# Mutating a nanobody against an Rha family transcriptional regulator

The surface this nanobody covered on its target, an Rha family transcriptional regulator, was a helix of mixed greasy and charged side chains, together with neighboring loops.

Target: MKNPFEKLVEHFGSQNATAAALGVKQGTVSGWVRGVHGMAAEVAMRAEIVTNGEIKARDLRPSIPGHAA

Starting nanobody: QVQLVESGGGLVQTGDSLRLSCAASGRTFSIDIMGWFRQAPGKERELVAAIWLDSGSTYYADFAKGRFTISRDNAKNMLYLRMSSLKPEDTAVYYCAAFDLEPSDSPEGGSGYWGQGTQVTVSS

Backbone model:
């Protein structure tokens, strides 16, 4: 099962390219991929826009360990 | 820094067309993307359509394809959403948003600006 953030990075080719496309720092992208922190809703909708719908916002907001919703 | 004001909402009937407008003002030169979002009662806000200001490339959510058209008028700093074949499930508050993709120290990146919203109600 592929982590949706790994799919996002593959779409852009690298963590640096992903960061530039979304207006965030590369370390933020690394944190998503490793599960250290989640992606904000606004950023997830932005990701759907910049990937032309190949990656949907709802797929980028998985539950964080310990979060019920 | 950027102010967005939506207008054009109202009560319409199934099958009608409606055009929403968004007036942008302030320091708009750094904005990369503008878009329309909506929030129906009891649901989370969702993307409707977006446009890249430099290229004019557009994106539409699946439910909007074929029925909604996003466009802009650069000279007037206006963003539009033309909605046709409206259905009761399109009932929502519609928001205009603008995004500056400049990297920042914030973990969420650059700034997103939002309007106050305009109500669209589609009766059956």
């Amino acid at each position: 099962m592929k982590n949706p953030f790994e799919k996002l990075v593959e779409h852009f080719g690298s963590q640096n390219a992903t960061a530039a496309a979304l207006g965030v720092k590369q370390g933020t992208v690394s944190g998503w991929v490793r599960g250290v922190h989640g992606m904000a809703a606004e950023v997830a909708m932005r990701a759907e826009i910049v990937t032309n719908g190949e990656i949907k916002a709802r797929d980028l907001r998985p539950s964080i360990p310990g979060h019920a919703a | 820094q950027v102010q967005l004001v939506e207008s054009g909402g109202g009560l319409v009937q199934t099958g009608d067309s409606l055009r929403l407008s968004c007036a942008a003002s302030g320091r708009t030169f750094s904005i990369d993307i503008m878009g329309w979002f909506r929030q129906a009662p009891g649901k989370e806000r969702e993307l409707v359509a977006a446009i890249w200001l430099d290229s004019g490339s557009t994106y539409y959510a699946d439910f909007a394809k074929g029925r909604f058209t996003i466009s802009r008028d650069n000279a007037k700093n206006m963003l539009y959403l033309r909605m046709s074949s409206l259905k009761p499930e399109d009932t929502a508050v519609y928001y205009c948003a603008a995004f500056d993709l400049e990297p920042s120290d914030s973990p969420e990146g650059g700034s997103g600006y939002w309007g106050q919203g305009t109500q669209v109600t589609v009766s059956s």

All structures were computed, and so was every verdict on whether binding rose, fell or held; nothing was measured. Numbering runs sequentially along each chain, without an antibody scheme.

Initially, the nanobody's Ile33, Phe37, Leu47 and Ala50 covered target Met45 and Ile49, while CDR3 reached toward target Gly23. Each trial was compared with the working design, the best so far, and mutations always refer to the nanobody.

## Trial 1: p.Thr58Ile + p.Tyr59Arg + p.Asp105Phe + p.Pro107Val

This variant was a far poorer predicted binder, with no reliable pose. In CDR2, Tyr59 had hydrogen-bonded to target Glu48 and lain against Asn52 and Gly53; the other three positions only grazed the target. Arginine could complement Glu48's charge, but may have been a poor substitute for a flat ring.

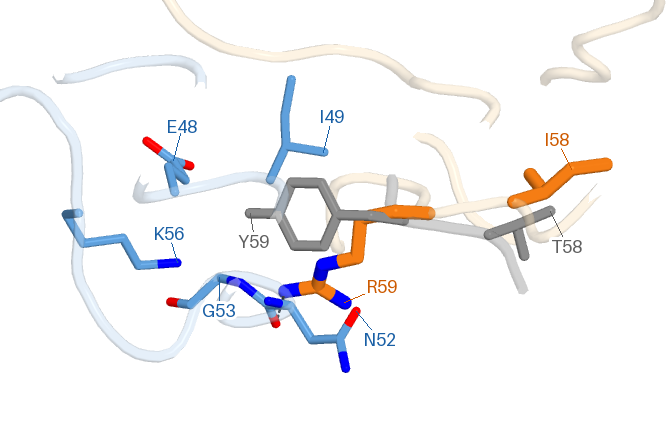
p.Tyr59Arg + p.Thr58Ile near target Glu48, Asn52 and Gly53, with old side chains gray, new ones orange and target residues blue. Only one of the repeated predictions is pictured each time, with dashes for its possible hydrogen bonds; some don't hold up in repeat predictions, and the text doesn't count them.

## Trial 2: p.Ala50Tyr + p.Phe99Tyr + p.Pro103Ser + p.Ser111Asn

Predicted affinity was much lower, and the placement became uncertain. Ala50 in CDR2 had sat against target Ile49, and Phe99 in CDR3 against target Glu42, while Pro103 and Ser111 were peripheral. A tyrosine in place of alanine's methyl plausibly crowded Ile49.

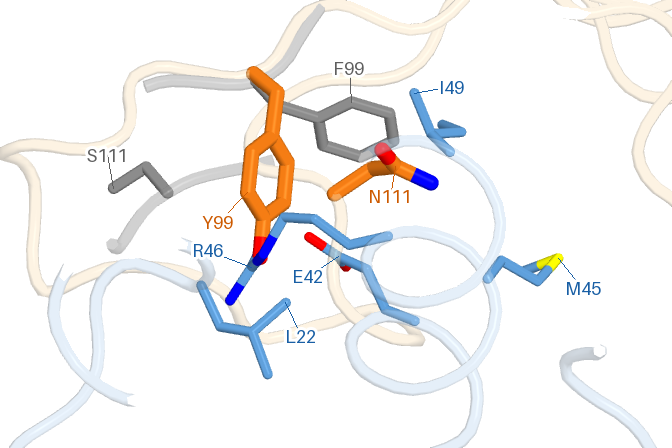
p.Phe99Tyr + p.Ser111Asn near target Glu42 and Met45, overlaid on the earlier pose.

## Trial 3: p.Gly110Ala + p.Gly112Asp

These CDR3 mutations came out behind in the prediction and gave no dependable pose. Gly110 had made a backbone hydrogen bond with target Gly23, and Gly112 had brushed target Glu42. Aspartate at 112 may have been repelled by that glutamate.

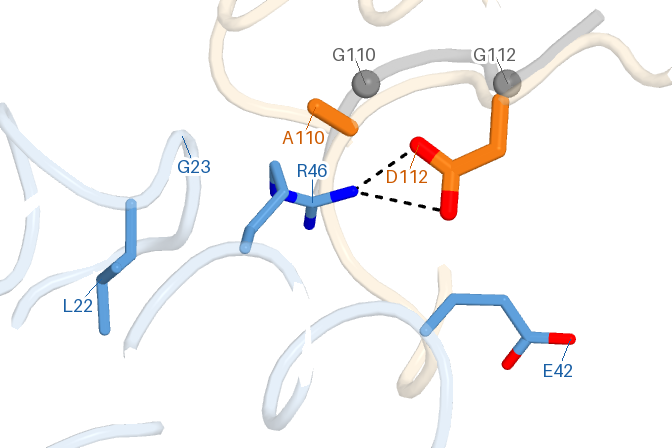
p.Gly110Ala + p.Gly112Asp near target Gly23 and Glu42.

## Trial 4: p.Phe99Val + p.Glu108Arg

This CDR3 pair was expected to hurt. Valine removed the ring that had met target Glu42, and arginine reversed the charge of a residue contacting target Ala40 and the positively charged Arg46. The new pose was too uncertain to show which mattered.

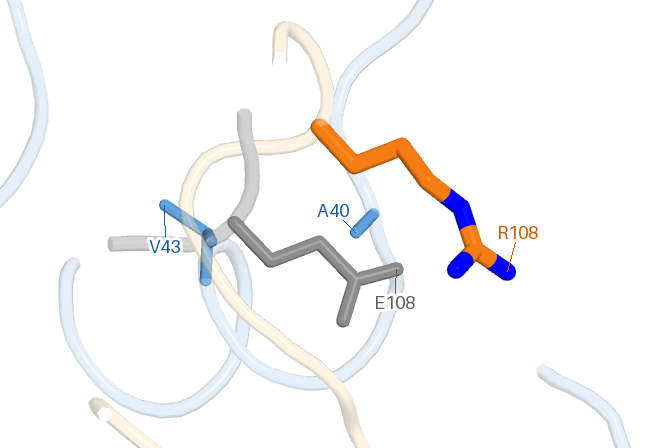
p.Glu108Arg beside target Ala40 and Val43.

## Trial 5: p.Thr58Ser + p.Ser104Gln + p.Glu108Asp + p.Gly112Asp

The combination was computed to be strongly unfavorable, without a convincing pose. Thr58 and Ser104 had been marginal contacts. Asp108 kept the charge but shortened the reach toward target Ala40, and Asp112 again put an acid where it could meet target Glu42.

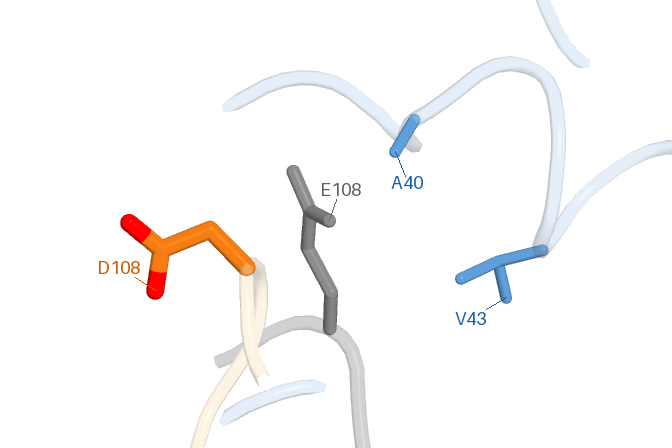
p.Glu108Asp beside target Ala40 and Val43, overlaid on the earlier pose.

## Trial 6: p.Leu101Gln + p.Ser104Glu + p.Pro107Gln + p.Glu108Ala

These CDR3 mutations fell far behind in the prediction, and the nanobody could not be placed reliably. Leu101 had rested on target Arg46, whose long aliphatic stem suits a hydrophobic partner. Making it polar while truncating Glu108 perhaps weakened two supports at once; positions 104 and 107 had contributed little contact.

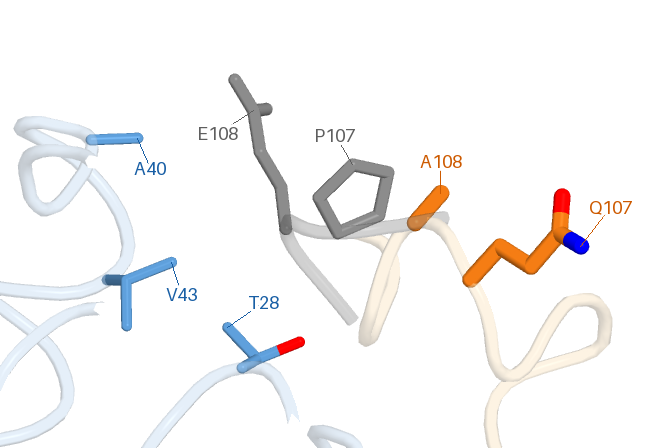
p.Glu108Ala + p.Pro107Gln near target Thr28, Ala40 and Val43, overlaid on the earlier pose.

## Trial 7: p.Ala50Tyr + p.Thr58Gln

This CDR2 pair made a much poorer predicted binder, with no trustworthy pose. Since Thr58 had only skimmed target Asn52, the likelier cause was the bulky tyrosine against target Ile49. The starting nanobody remained the working design.

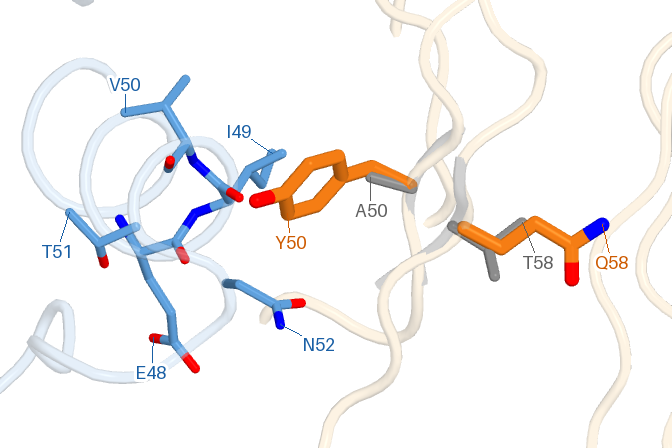
p.Ala50Tyr + p.Thr58Gln near target Ile49 and Asn52, overlaid on the earlier pose.

## Trial 8: p.Thr58Asp + p.Glu102Ser + p.Pro107Gln

Predicted affinity was higher, and this became the working design. Asp58 still only grazed target Asn52, while positions 102 and 107 in CDR3 lost their faint contacts with target Gly23 and Thr28.

The gains appeared in the nanobody's framework: Lys43 met target Pro65, and Glu44 formed a salt bridge with target Arg61 and a hydrogen bond with Ser63. The mutated residues' own contacts did not explain the improvement.

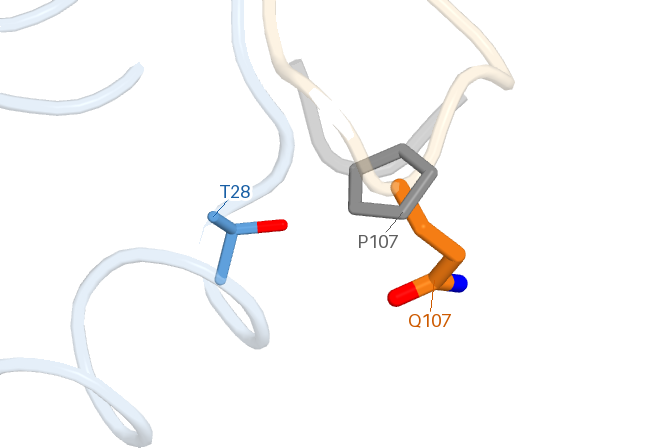
p.Pro107Gln near target Thr28.

## Trial 9: p.Ala50Phe + p.Leu101Tyr

These mutations were expected to hurt badly, and left the pose unresolved. Ala50 had still abutted target Ile49, while Leu101 had lightly touched target residues Ala20 to Gly23, Arg46 and Val50. Either site may have lacked room for an aromatic ring.

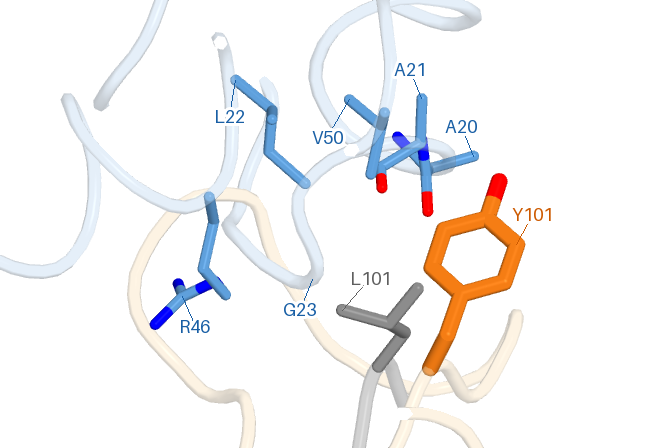
p.Leu101Tyr among target Leu22, Arg46 and Val50, overlaid on the earlier pose.

## Trial 10: p.Leu101Arg + p.Gly110Ala

The prediction put this variant far behind, with no credible pose. Both positions had been in light contact with target Gly23 and Arg46. Arginine at 101 would bring like charges together, which seemed a greater liability than the methyl added at 110.

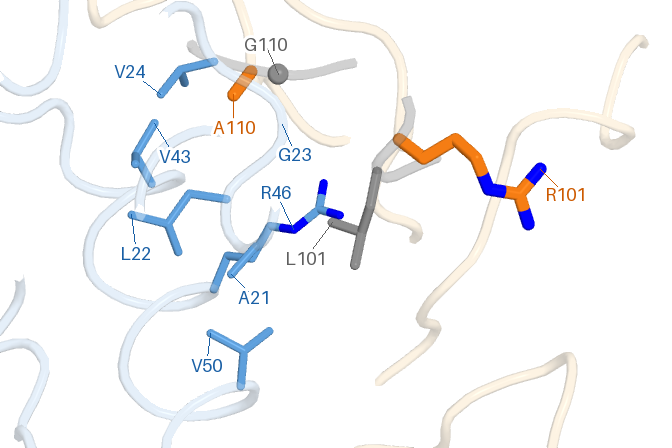
p.Gly110Ala + p.Leu101Arg near target Gly23 and Arg46.

## Trial 11: p.Tyr59His + p.Asp100Gly + p.Gly110Ala + p.Gly112Phe

This variant was a better predicted binder, and all four mutations were carried forward. The pose shifted. Phe112 packed against target Glu42 and Val43, where glycine had made no lasting contact. Ala110 nestled against target Gly23 and restored the backbone hydrogen bond, so alanine could fit here. His59 kept the contact with target Asn52 but lost those with Glu48 and Gly53.

Gly100 came just within reach of target Arg46, which gained a salt bridge from Asp32 in CDR1. Nanobody Phe99 now covered target Met45 and Ile49, while the framework lost its Pro65 and Arg61 contacts on the target. Broader coverage of the helix probably outweighed the losses, though no single mutation could be credited.

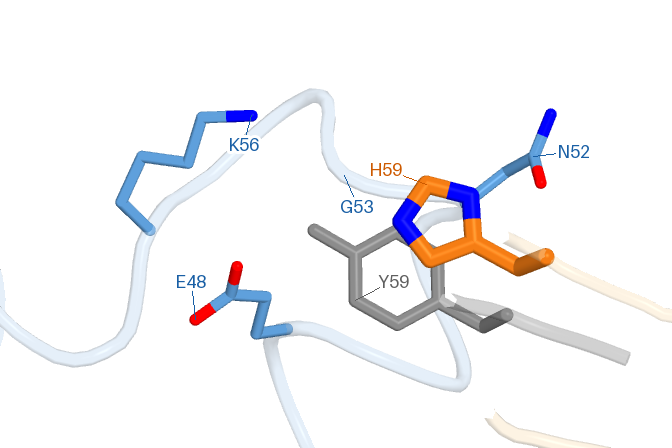
p.Tyr59His near target Glu48, Asn52 and Gly53.

## Trial 12: p.Ile33Phe + p.Phe99His + p.Phe112Val

Predicted affinity dropped sharply, and no firm pose emerged. Ile33 in CDR1 had touched target Ile49, Phe99 had spanned target Met45, Arg46 and Ile49, and Phe112 had covered target Glu42 and Val43. Making the first bulkier, the second polar and the third smaller probably disrupted this hydrophobic packing.

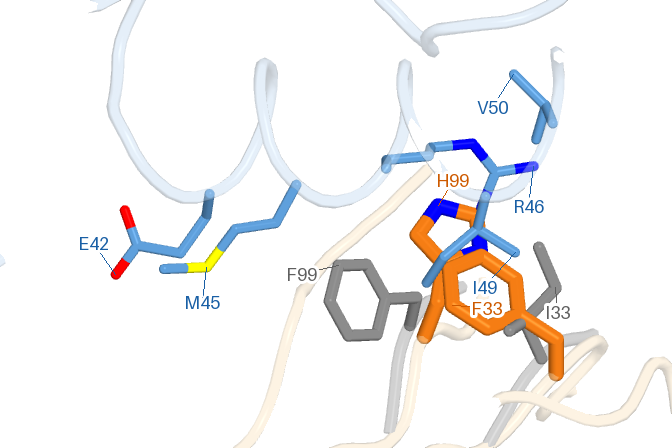
p.Phe99His + p.Ile33Phe near target Met45, Arg46 and Ile49, overlaid on the earlier pose.

## Trial 13: p.Asp32Leu + p.Gly100Leu + p.Gly109Ser + p.Phe112Tyr

The set was computed to be highly unfavorable, with an uncertain pose. Leu32 could not keep the salt bridge to target Arg46, and Leu100 added bulk beside that same arginine. Ser109 near target Gly23 and Tyr112 near target Val43 were subtler changes whose effects could not be separated.

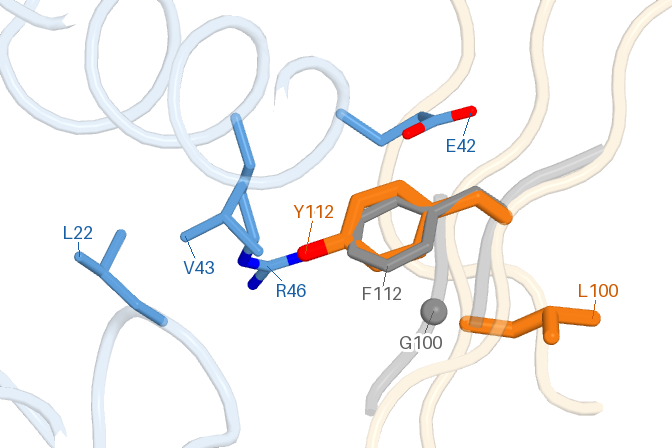
p.Phe112Tyr + p.Gly100Leu near target Glu42, Val43 and Arg46, overlaid on the earlier pose.

## Trial 14: p.Trp52Gln + p.Ser57His

This CDR2 pair came out ahead in the prediction and joined the working design. Trp52 had leaned on target Val50; glutamine instead hydrogen-bonded to target Asn52 and the backbone of Ile49. Helix ends expose backbone carbonyls, which may explain why an amide suited this spot.

His57 brushed target Asn52, where serine had made no persistent contact. Elsewhere, nanobody Ile33 reached target Arg46, and His59 gained packing and a hydrogen bond with target Glu48.

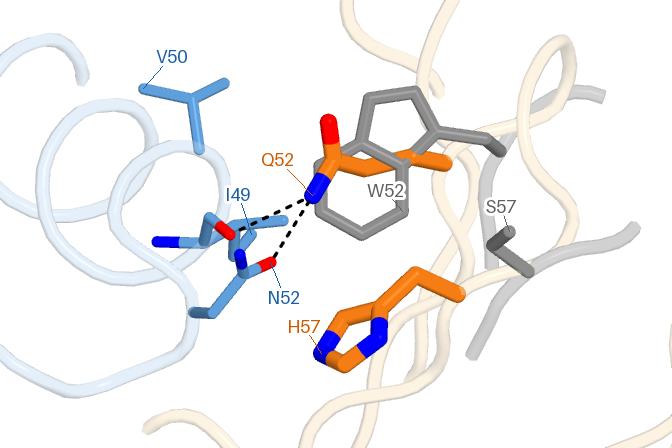
p.Trp52Gln + p.Ser57His near target Ile49, Val50 and Asn52.

## Trial 15: p.Ala50Tyr + p.His59Phe + p.Gly100Leu + p.Leu101Tyr

The result was a far poorer predicted binder that could not be positioned reliably. Phe59 lacked the polar atoms for histidine's hydrogen bond to target Glu48. The other mutations added bulk beside target Ile49 and Arg46, possibly holding the nanobody off the helix.

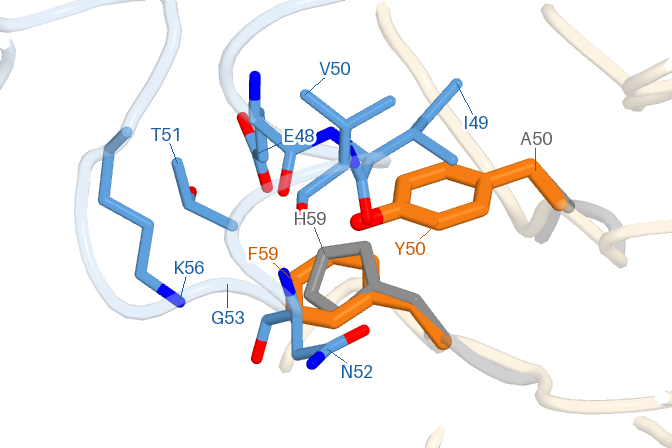
p.His59Phe + p.Ala50Tyr near target Glu48, Ile49 and Asn52, overlaid on the earlier pose.

## Trial 16: p.Ile33Phe + p.Ala50Tyr

Predicted affinity was far lower, again without a dependable pose. Both original residues had touched target Ile49, and Ile33 also Arg46, so two rings probably overfilled the space. Every variant with an aromatic at 50 had now fared much worse, although none carried it alone.

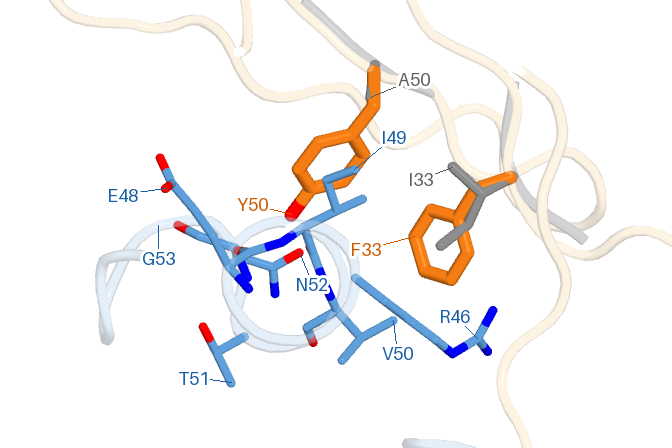
p.Ile33Phe + p.Ala50Tyr near target Arg46 and Ile49, overlaid on the earlier pose.

## Trial 17: p.His57Ser + p.Ala110Gly + p.Phe112Gly

These reversions were computed to be strongly unfavorable. Ser57 grazed target Asn52 as histidine had, but the glycines lost the contacts with target Gly23, Glu42 and Val43. The loss spread: nanobody Leu47 left target Ile49, Phe99 left target Arg46, and Gln52 lost its hydrogen bond to target Asn52. This suggested that Ala110 and Phe112 had together steadied the wider interface.

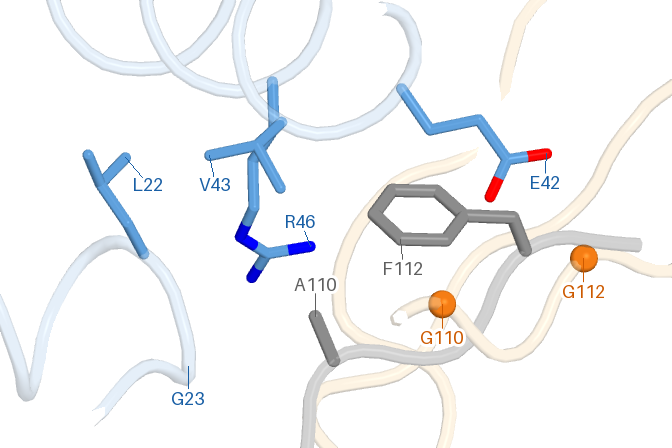
p.Phe112Gly + p.Ala110Gly near target Gly23, Glu42 and Val43.

## The resulting design

The best design came from trial 14 and retained the mutations from trials 8 and 11. It was a far better predicted binder than the start, with a confidently modelled interface.

Final nanobody: QVQLVESGGGLVQTGDSLRLSCAASGRTFSIDIMGWFRQAPGKERELVAAIQLDSGHDHYADFAKGRFTISRDNAKNMLYLRMSSLKPEDTAVYYCAAFGLSPSDSQEGASFYWGQGTQVTVSS

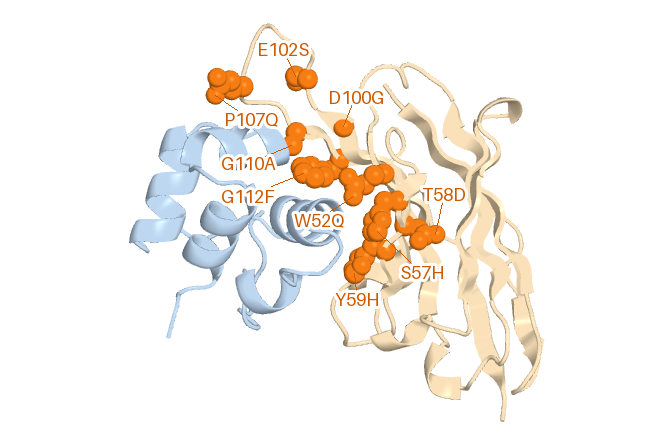
The final complex, with the target pale blue, the nanobody pale orange and side chains differing from the start as orange spheres.

## What the target wanted from a binder

The predictions favored a close hydrophobic fit over target Met45, Ile49 and the stem of Arg46, supplied by nanobody Ile33, Phe37, Leu47, Phe99, Leu101 and a small Ala50. Phe112 extended this cover to target Glu42 and Val43, with framework Trp114 hydrogen-bonding to Glu42.

Around that core they favored matched polar groups: acidic Asp32 and Glu108 opposite target Arg46 and Lys25, and hydrogen-bonding Gln52 and His59 at target Asn52 and Glu48. Small residues at 109 and 110 accompanied backbone hydrogen bonds to target Gly23.

With the caution that no mutation was tested alone, the predictions argued against aromatics at 33 or 50, bulk at 100, replacing Phe99 or Leu101, losing the acid at 32, and placing aspartate at 112 or returning it to glycine.